# Mutating a minibinder against a DUF1330 domain-containing protein

The target is a DUF1330 domain-containing protein.

Target sequence: MSAYLIVDLDIHDMKSIEDYRSKALPLVAKAGGKLIAIDESPLELEGWIATNMLIIEFPDKDAIRQLFASPEYAPLAAQRQAAAASRIIAINGV

Starting minibinder: QEYTYEDLKLQYRYSQRRLRILSRKLEEHRNSPLYPAIERRYLKVRYRAAVARAQMAVALARRRAQ

In silico complex, binder last:
Amino acid sequence: MSAYLIVDLDIHDMKSIEDYRSKALPLVAKAGGKLIAIDESPLELEGWIATNMLIIEFPDKDAIRQLFASPEYAPLAAQRQAAAASRIIAINGV
Amino acid sequence: QEYTYEDLKLQYRYSQRRLRILSRKLEEHRNSPLYPAIERRYLKVRYRAAVARAQMAVALARRRAQ
Repeated sequence: MSAYLIVDLDIHDMKSIEDYRSKALPLVAKAGGKLIAIDESPLELEGWIATNMLIIEFPDKDAIRQLFASPEYAPLAAQRQAAAASRIIAINGV
Repeated sequence: QEYTYEDLKLQYRYSQRRLRILSRKLEEHRNSPLYPAIERRYLKVRYRAAVARAQMAVALARRRAQ
């Protein structure tokens, strides 16, 4: 059962985010992640405002946990957090 | 952190694109309960654009002093 990482980034340092993305992409791919949605202008229907939305599909939540817990990702997470206000969750697919 | 003029211009252009998007959303949501939240975000990004523009001016001045 696939899992989906849902990412909303309010970016205040675009250069650092571009650098982060170039370094994080190989780790995401190694964890089995596949970008399936990106939207910088989500449609506001009810209840919340998002900024830059990404959805990344993974084999399961364990793949996401392992990525986020890995020593290789930790400094990249710090870089992302310094460059953007980040709201990130993971959910199961059907 | 030391950013070049080109790096700061990237931030400025990104902020300007965000402002165009948010301006359209403010118009679309003129009578929505979401309007105040969208407006707060617009003002935040407008501030970021102003900061980036000021930083570009400083970076350009430093380049000319070299």

All structures and outcomes here are computed by structure prediction rather than measured in an assay.

## Asp7Glu + Pro36Asp + Arg41Lys

This variant is predicted to bind more weakly than its parent, the starting design, which stays. In helix 1, Glu7 keeps the salt bridge to target Lys15. In helix 2, position 36 has no steady contact either way. Lys41 still hydrogen-bonds to target Thr51, gives up the backbone of Ala50, and gains packing on Ile49 and a salt bridge to Asp10. The contacts don't explain the decline.

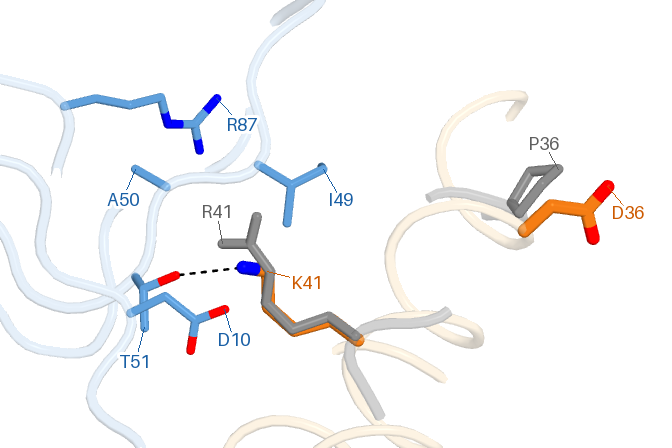
Arg41Lys and Pro36Asp with target Asp10, Ile49 and Thr51, showing old side chains in gray, new ones in orange and target residues in blue. Dashes in these pictures mark polar contacts in a single prediction; some don't hold up in repeat predictions, and the text doesn't count them.

## Leu10Ile + Gln11Asn

The binder bearing these helix 1 mutations is predicted to engage the target far more tightly, and becomes the parent. Ile10 packs on target Met14 and Lys15 as leucine did, but leaves Glu18. Gln11 hydrogen-bonded only to the target's Met14 backbone, while Asn11 adds the Lys15 backbone and both packs and hydrogen-bonds with Asp13. The shorter amide may fit this loop-to-helix junction better, though the two mutations share the credit.

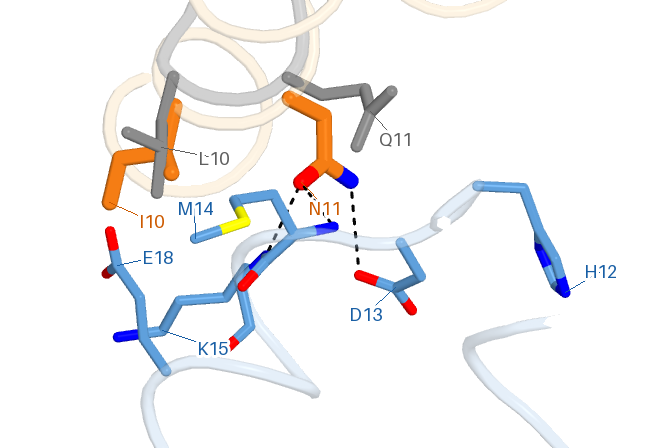
Gln11Asn and Leu10Ile with target Asp13, Met14, Lys15 and Glu18.

## Arg18Pro + Arg41Asn

Taken together, these appear to strongly disfavor binding, and the model cannot place the binder reliably. In the parent, Arg18 hydrogen-bonds to the backbone of target Glu40, and Arg41 rests on target Ile49 and Thr51. Proline lacks a backbone NH and plausibly disrupts helix 1.

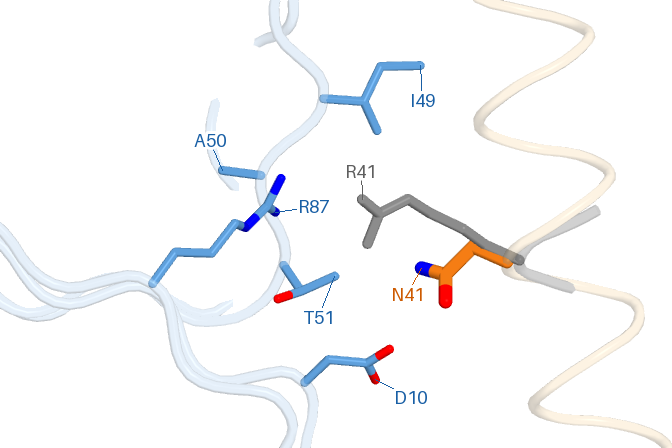
Arg41Asn, laid onto the parent's pose, with target Asp10, Ile49 and Thr51.

## Arg18Gln + Ser23Ala + Arg41Gln

With these mutations, the parent is predicted to be outperformed, so all three carry forward. Gln18 keeps the hydrogen bond to the target's Glu40 backbone, adds the Thr51 backbone and packs on Thr51. Gln41 leaves target Ile49 and hydrogen-bonds to Asp10. It also removes a positive charge near target Arg87, which may ease repulsion. Ala23 makes no steady contact. Nearby, binder Ile21 shifts from target Glu40 to Ser41, and binder Ala37 settles against Ile49. No single mutation can be credited.

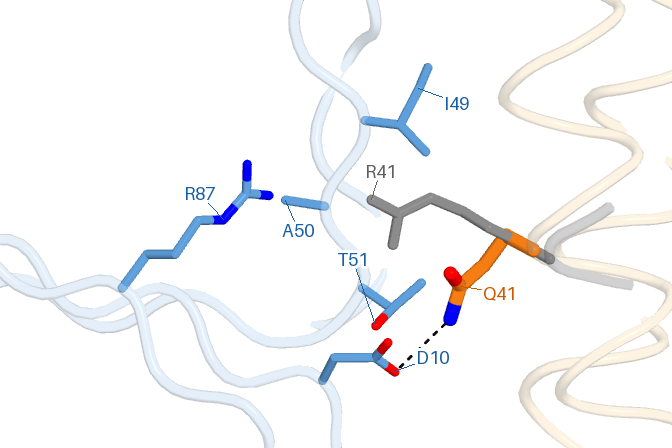
Arg41Gln with target Asp10, Ile49, Thr51 and Arg87.

## Tyr14Glu + Gln41Glu

This variant is predicted to bind far more weakly than the parent and has no dependable pose. Tyr14, in helix 1, packs on target Ile11 and Met14 and hydrogen-bonds to Asn52. Glutamate probably suits that greasy patch poorly, while Glu41 would face the like charge of target Asp10.

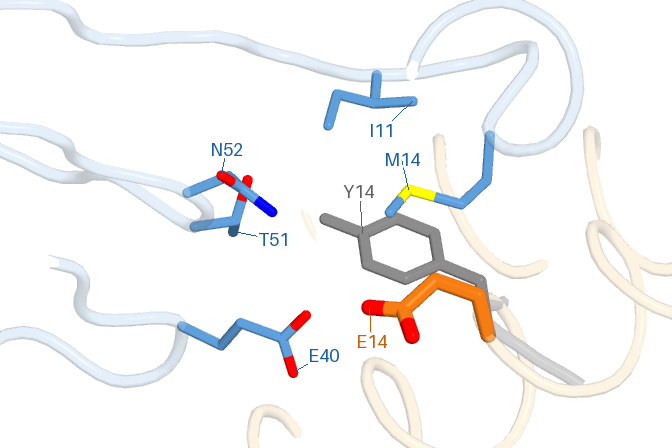
Tyr14Glu, laid onto the parent's pose, with target Ile11, Met14 and Asn52.

## Asn11His + Tyr14Glu

The binder bearing this pair is expected to hold the target much less tightly, and its placement is uncertain. The ring over target Ile11 and Met14 is again gone, this time with Gln41 intact. Histidine may also be too bulky for Asn11's place against target Asp13.

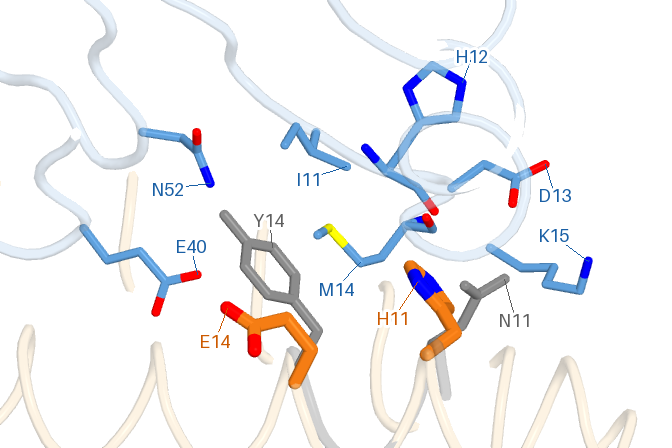
Asn11His and Tyr14Glu, laid onto the parent's pose, with target Ile11, Asp13, Met14 and Lys15.

## Tyr3Ser + Asp7Tyr + Arg17His

As a set, these sharply disfavor predicted binding. Tyr3, in the binder's opening loop, hydrogen-bonds to target Asp13 and packs on Asp13 and Lys15. Ser3 loses those contacts, and Tyr7 takes them over. His17 reduces a salt bridge with target Glu40 to a hydrogen bond, and binder Ile10 slips off Met14. The relocated tyrosine apparently cannot offset the other changes.

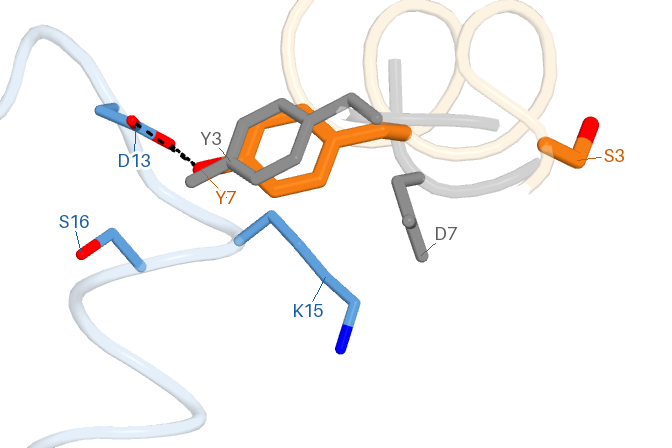
Asp7Tyr and Tyr3Ser with target Asp13, Lys15 and Ser16.

## Ile10Thr + Lys25Ile + Leu34Phe

If these go ahead, the parent is predicted to be much the better binder, and no clear pose emerges. Lys25, in helix 1, hydrogen-bonds to target Ser41 and the Pro42 backbone and forms a salt bridge with Glu44. An isoleucine side chain can do none of that. Thr10 offers target Met14 less nonpolar surface, and Phe34, in helix 2, may crowd target Glu44 and Ile49.

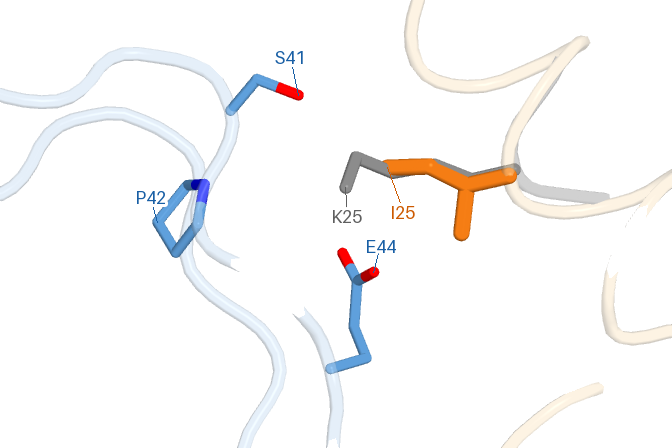
Lys25Ile, laid onto the parent's pose, with target Ser41, Pro42 and Glu44.

## Tyr3Leu + Arg17Val + Ala37Gly

This variant's computed binding is far weaker than the parent's, and its position is unresolved. Leu3 cannot hydrogen-bond to target Asp13, and Val17 cannot pair with target Glu40. Gly37 removes the methyl group resting on target Ile49 and may loosen helix 2.

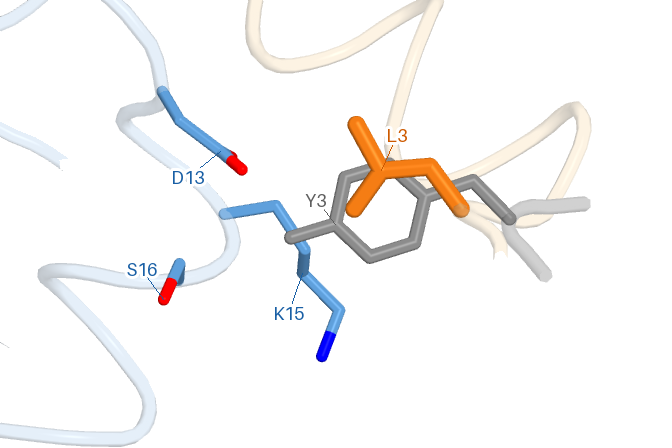
Tyr3Leu, laid onto the parent's pose, with target Asp13 and Lys15.

## Asn11Asp + Gln18Lys

The binder bearing this pair is predicted to engage the target far less tightly. Asp11 keeps the backbone hydrogen bonds to target Met14 and Lys15, but loses the one to Asp13 and puts a negative charge beside it. Lys18 retains only its packing on target Thr51. Repulsion at Asp13 is a plausible cause, although it isn't isolated.

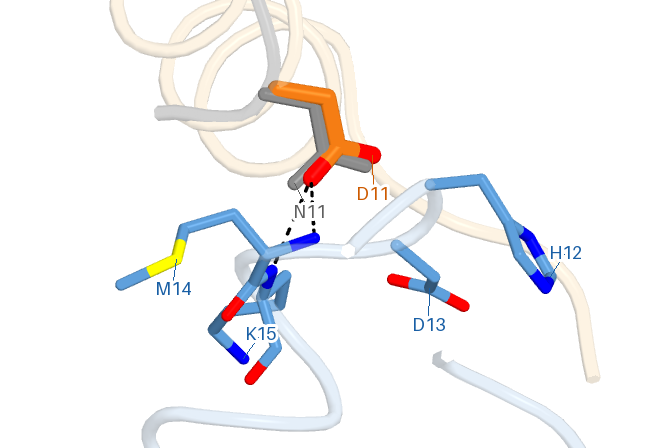
Asn11Asp with target Asp13, Met14 and Lys15.

## Arg17Glu + Leu34Val

Together, these appear strongly unfavorable for binding, leaving the model unsure where the binder sits. Glu17 reverses the charge that paired with target Glu40, probably turning attraction into repulsion. Valine is shorter than Leu34 and may not reach target Glu44 and Ile49.

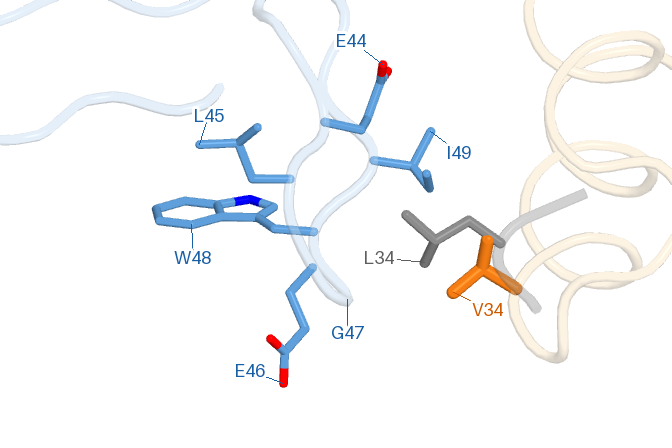
Leu34Val with target Glu44 and Ile49.

## Lys25Leu + Leu34His + Ile38Val

Against this variant, the parent is expected to remain the better binder by a wide margin. With no reliable pose, the reasons are inferred from the parent. Leu25 removes the charge facing target Glu44, while His34 and Val38 make the helix 2 surface that covers target Ile49 more polar and smaller, respectively.

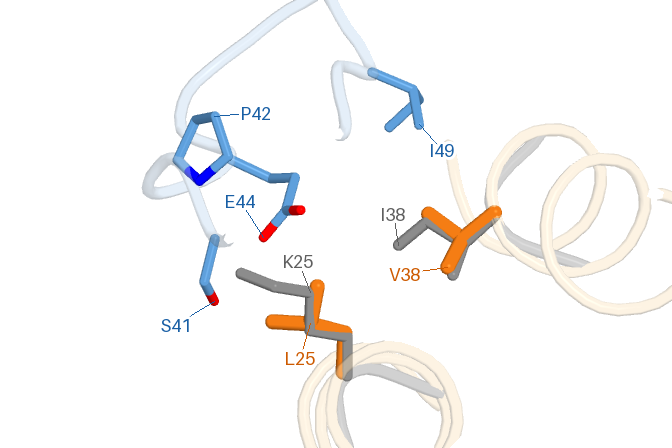
Lys25Leu and Ile38Val, laid onto the parent's pose, with target Ser41, Glu44 and Ile49.

## Arg17Leu + Leu34Asn + Gln41Leu

This variant is predicted to bind much more weakly than the parent. Leu17 only grazes target Glu40, and Leu41 only grazes target Asp10, so both polar pairings disappear. Asn34 hydrogen-bonds to target Glu44 but no longer packs on Ile49. Binder Gln18 finds new hydrogen bonds and Leu22 packs on target Thr51, apparently without compensating. The chemistry looks mismatched, with leucines facing acids and an amide replacing a hydrophobic contact.

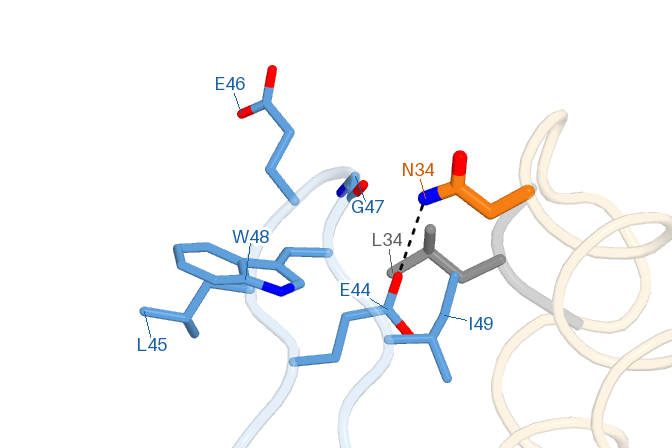
Leu34Asn with target Glu44 and Ile49.

## Ile10Leu + Tyr14Glu + Gln41Arg

The binder bearing these mutations has far lower modelled affinity and no trustworthy pose. Leu10 and Arg41 restore starting residues, both of which once allowed a defined complex. That makes Glu14, facing target Ile11 and Met14, the likeliest cause of the lost pose.

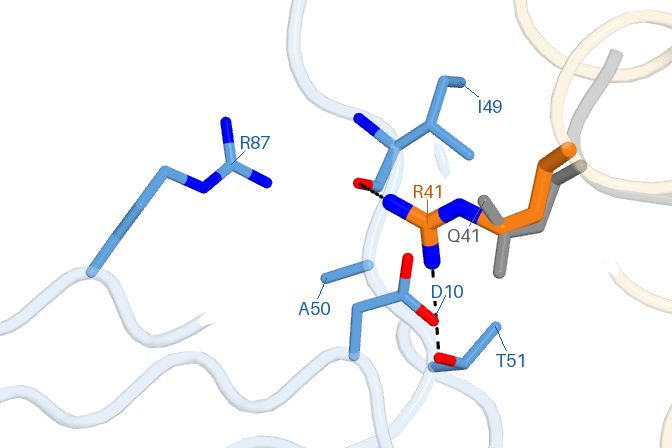
Gln41Arg with target Asp10, Ile49, Thr51 and Arg87.

## Gln41Glu + Arg48Ala

As a pair, these heavily disfavor predicted binding, and the docking becomes uncertain. Arg48, in helix 2, forms a salt bridge with target Asp10, hydrogen-bonds to the Ile11 backbone and packs on His12. Alanine can reach none of them. With Glu41 added, Asp10 would lose a positive partner and gain a negative neighbor.

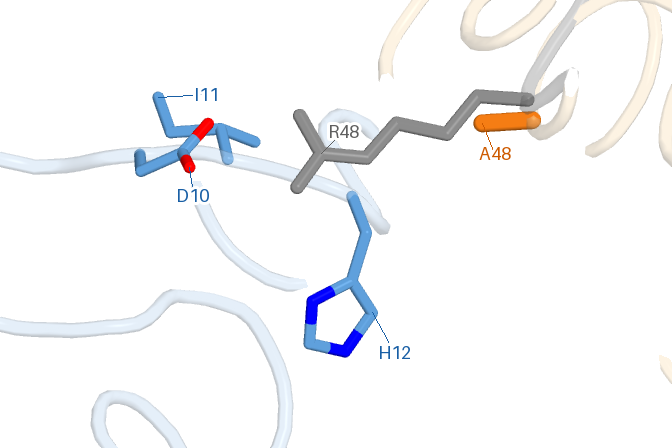
Arg48Ala, laid onto the parent's pose, with target Asp10, Ile11 and His12.

## Asp7Val + Leu22Phe

If these helix 1 mutations go in, the parent is predicted to stay far ahead, and the variant cannot be placed with confidence. Asp7 packs on target Lys15, while Leu22 only brushes target Thr51. Valine removes a complementary charge and phenylalanine adds bulk, but such light contacts don't readily explain so large a drop.

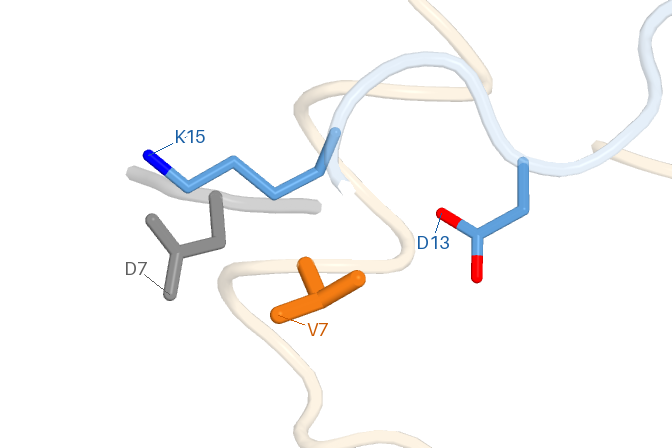
Asp7Val with target Asp13 and Lys15.

## Tyr14His + Gln41Gly

This variant is predicted to bind far more weakly than the parent. His14 still packs on target Ile11 and Met14 but drops the hydrogen bond to Asn52. Gly41 loses target Asp10 and Thr51, and binder Gln18 disengages from Glu40 and Thr51. A smaller, more polar ring may cover the patch less well, and glycine may destabilize helix 2.

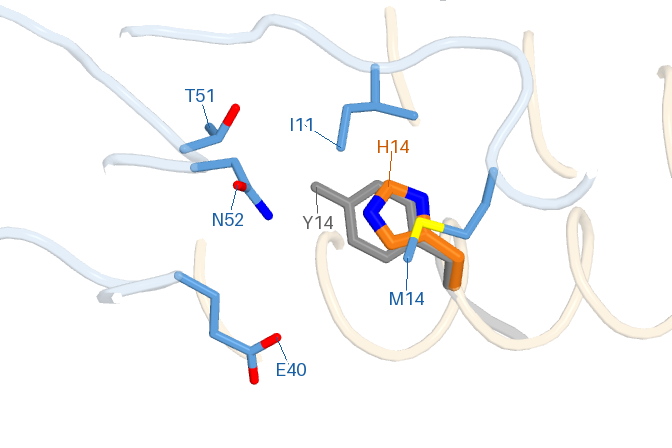
Tyr14His with target Ile11, Met14 and Asn52.

## Tyr3His + Gln18Leu

The binder bearing this pair is expected to engage the target much less tightly, with no settled pose. His3 is shorter than tyrosine and may not reach target Asp13 and Lys15. Leu18 would put a nonpolar side chain against the polar backbone of target Glu40 and Thr51. Either could be responsible.

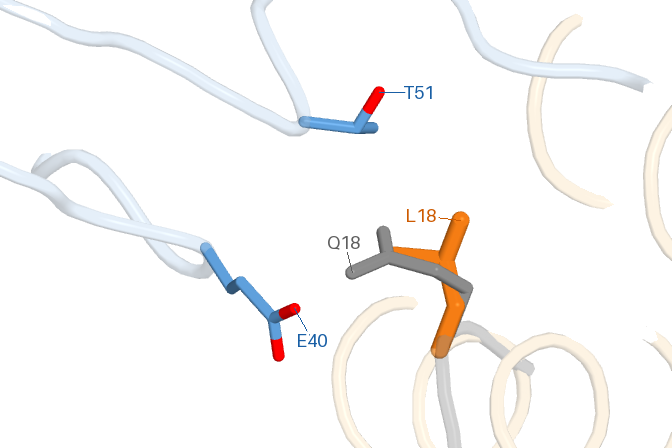
Gln18Leu, laid onto the parent's pose, with target Glu40 and Thr51.

## Glu2Pro + Tyr14Phe

Taken together, these appear roughly binding-neutral in the prediction, so the parent stays. Position 2, in the opening loop, has no steady contact either way. Phe14 keeps the packing on target Ile11 and Met14 without the hydrogen bond to Asn52, suggesting that the ring matters more than the hydroxyl. Binder Gln18 also loses its contacts with target Glu40 and Thr51, so their loss alone probably doesn't explain earlier declines.

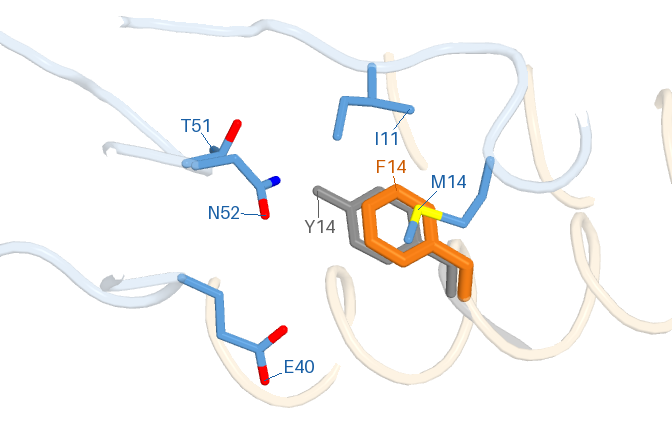
Tyr14Phe with target Ile11, Met14 and Asn52.

## The final design

The best design carries Leu10Ile + Gln11Asn + Arg18Gln + Ser23Ala + Arg41Gln. It is predicted to bind far better than the start, with a confidently modelled interface.

Final sequence: QEYTYEDLKINYRYSQRQLRILARKLEEHRNSPLYPAIERQYLKVRYRAAVARAQMAVALARRRAQ

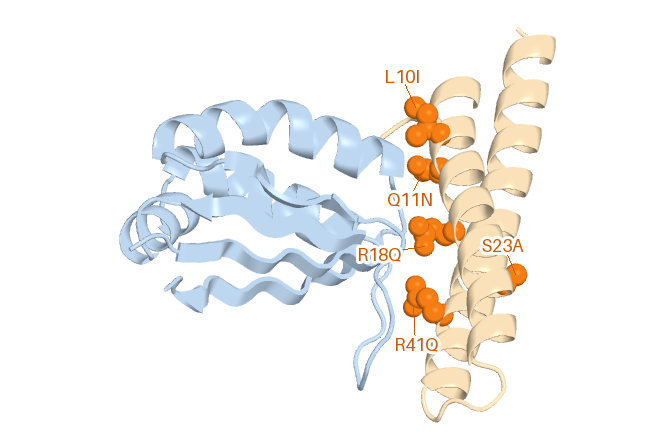
The final complex, with the target in pale blue, the binder in pale orange and side chains that differ from the start as orange spheres.

## What this target wants

Because mutations always came in groups, these preferences are inferred. Along the target's stretch from Ile11 to Lys15, the predictions favor a binder with Tyr3, a hydrophobic Ile10, a short neutral amide at 11, and tyrosine or phenylalanine at 14. Farther along, binder Leu34, Ala37 and Ile38 supply nonpolar cover for target Ile49.

The target's acids appear to want positive partners: binder Arg17 for Glu40, Lys25 for Glu44, and Lys44 and Arg48 for Asp10, although binder Lys44 was never varied. Near target Thr51, the predictions favor neutral glutamines at binder positions 18 and 41.

They disfavor acids at binder positions 11, 14, 17 and 41, nonpolar replacements for the salt-bridging residues, and proline or glycine at helical contact positions.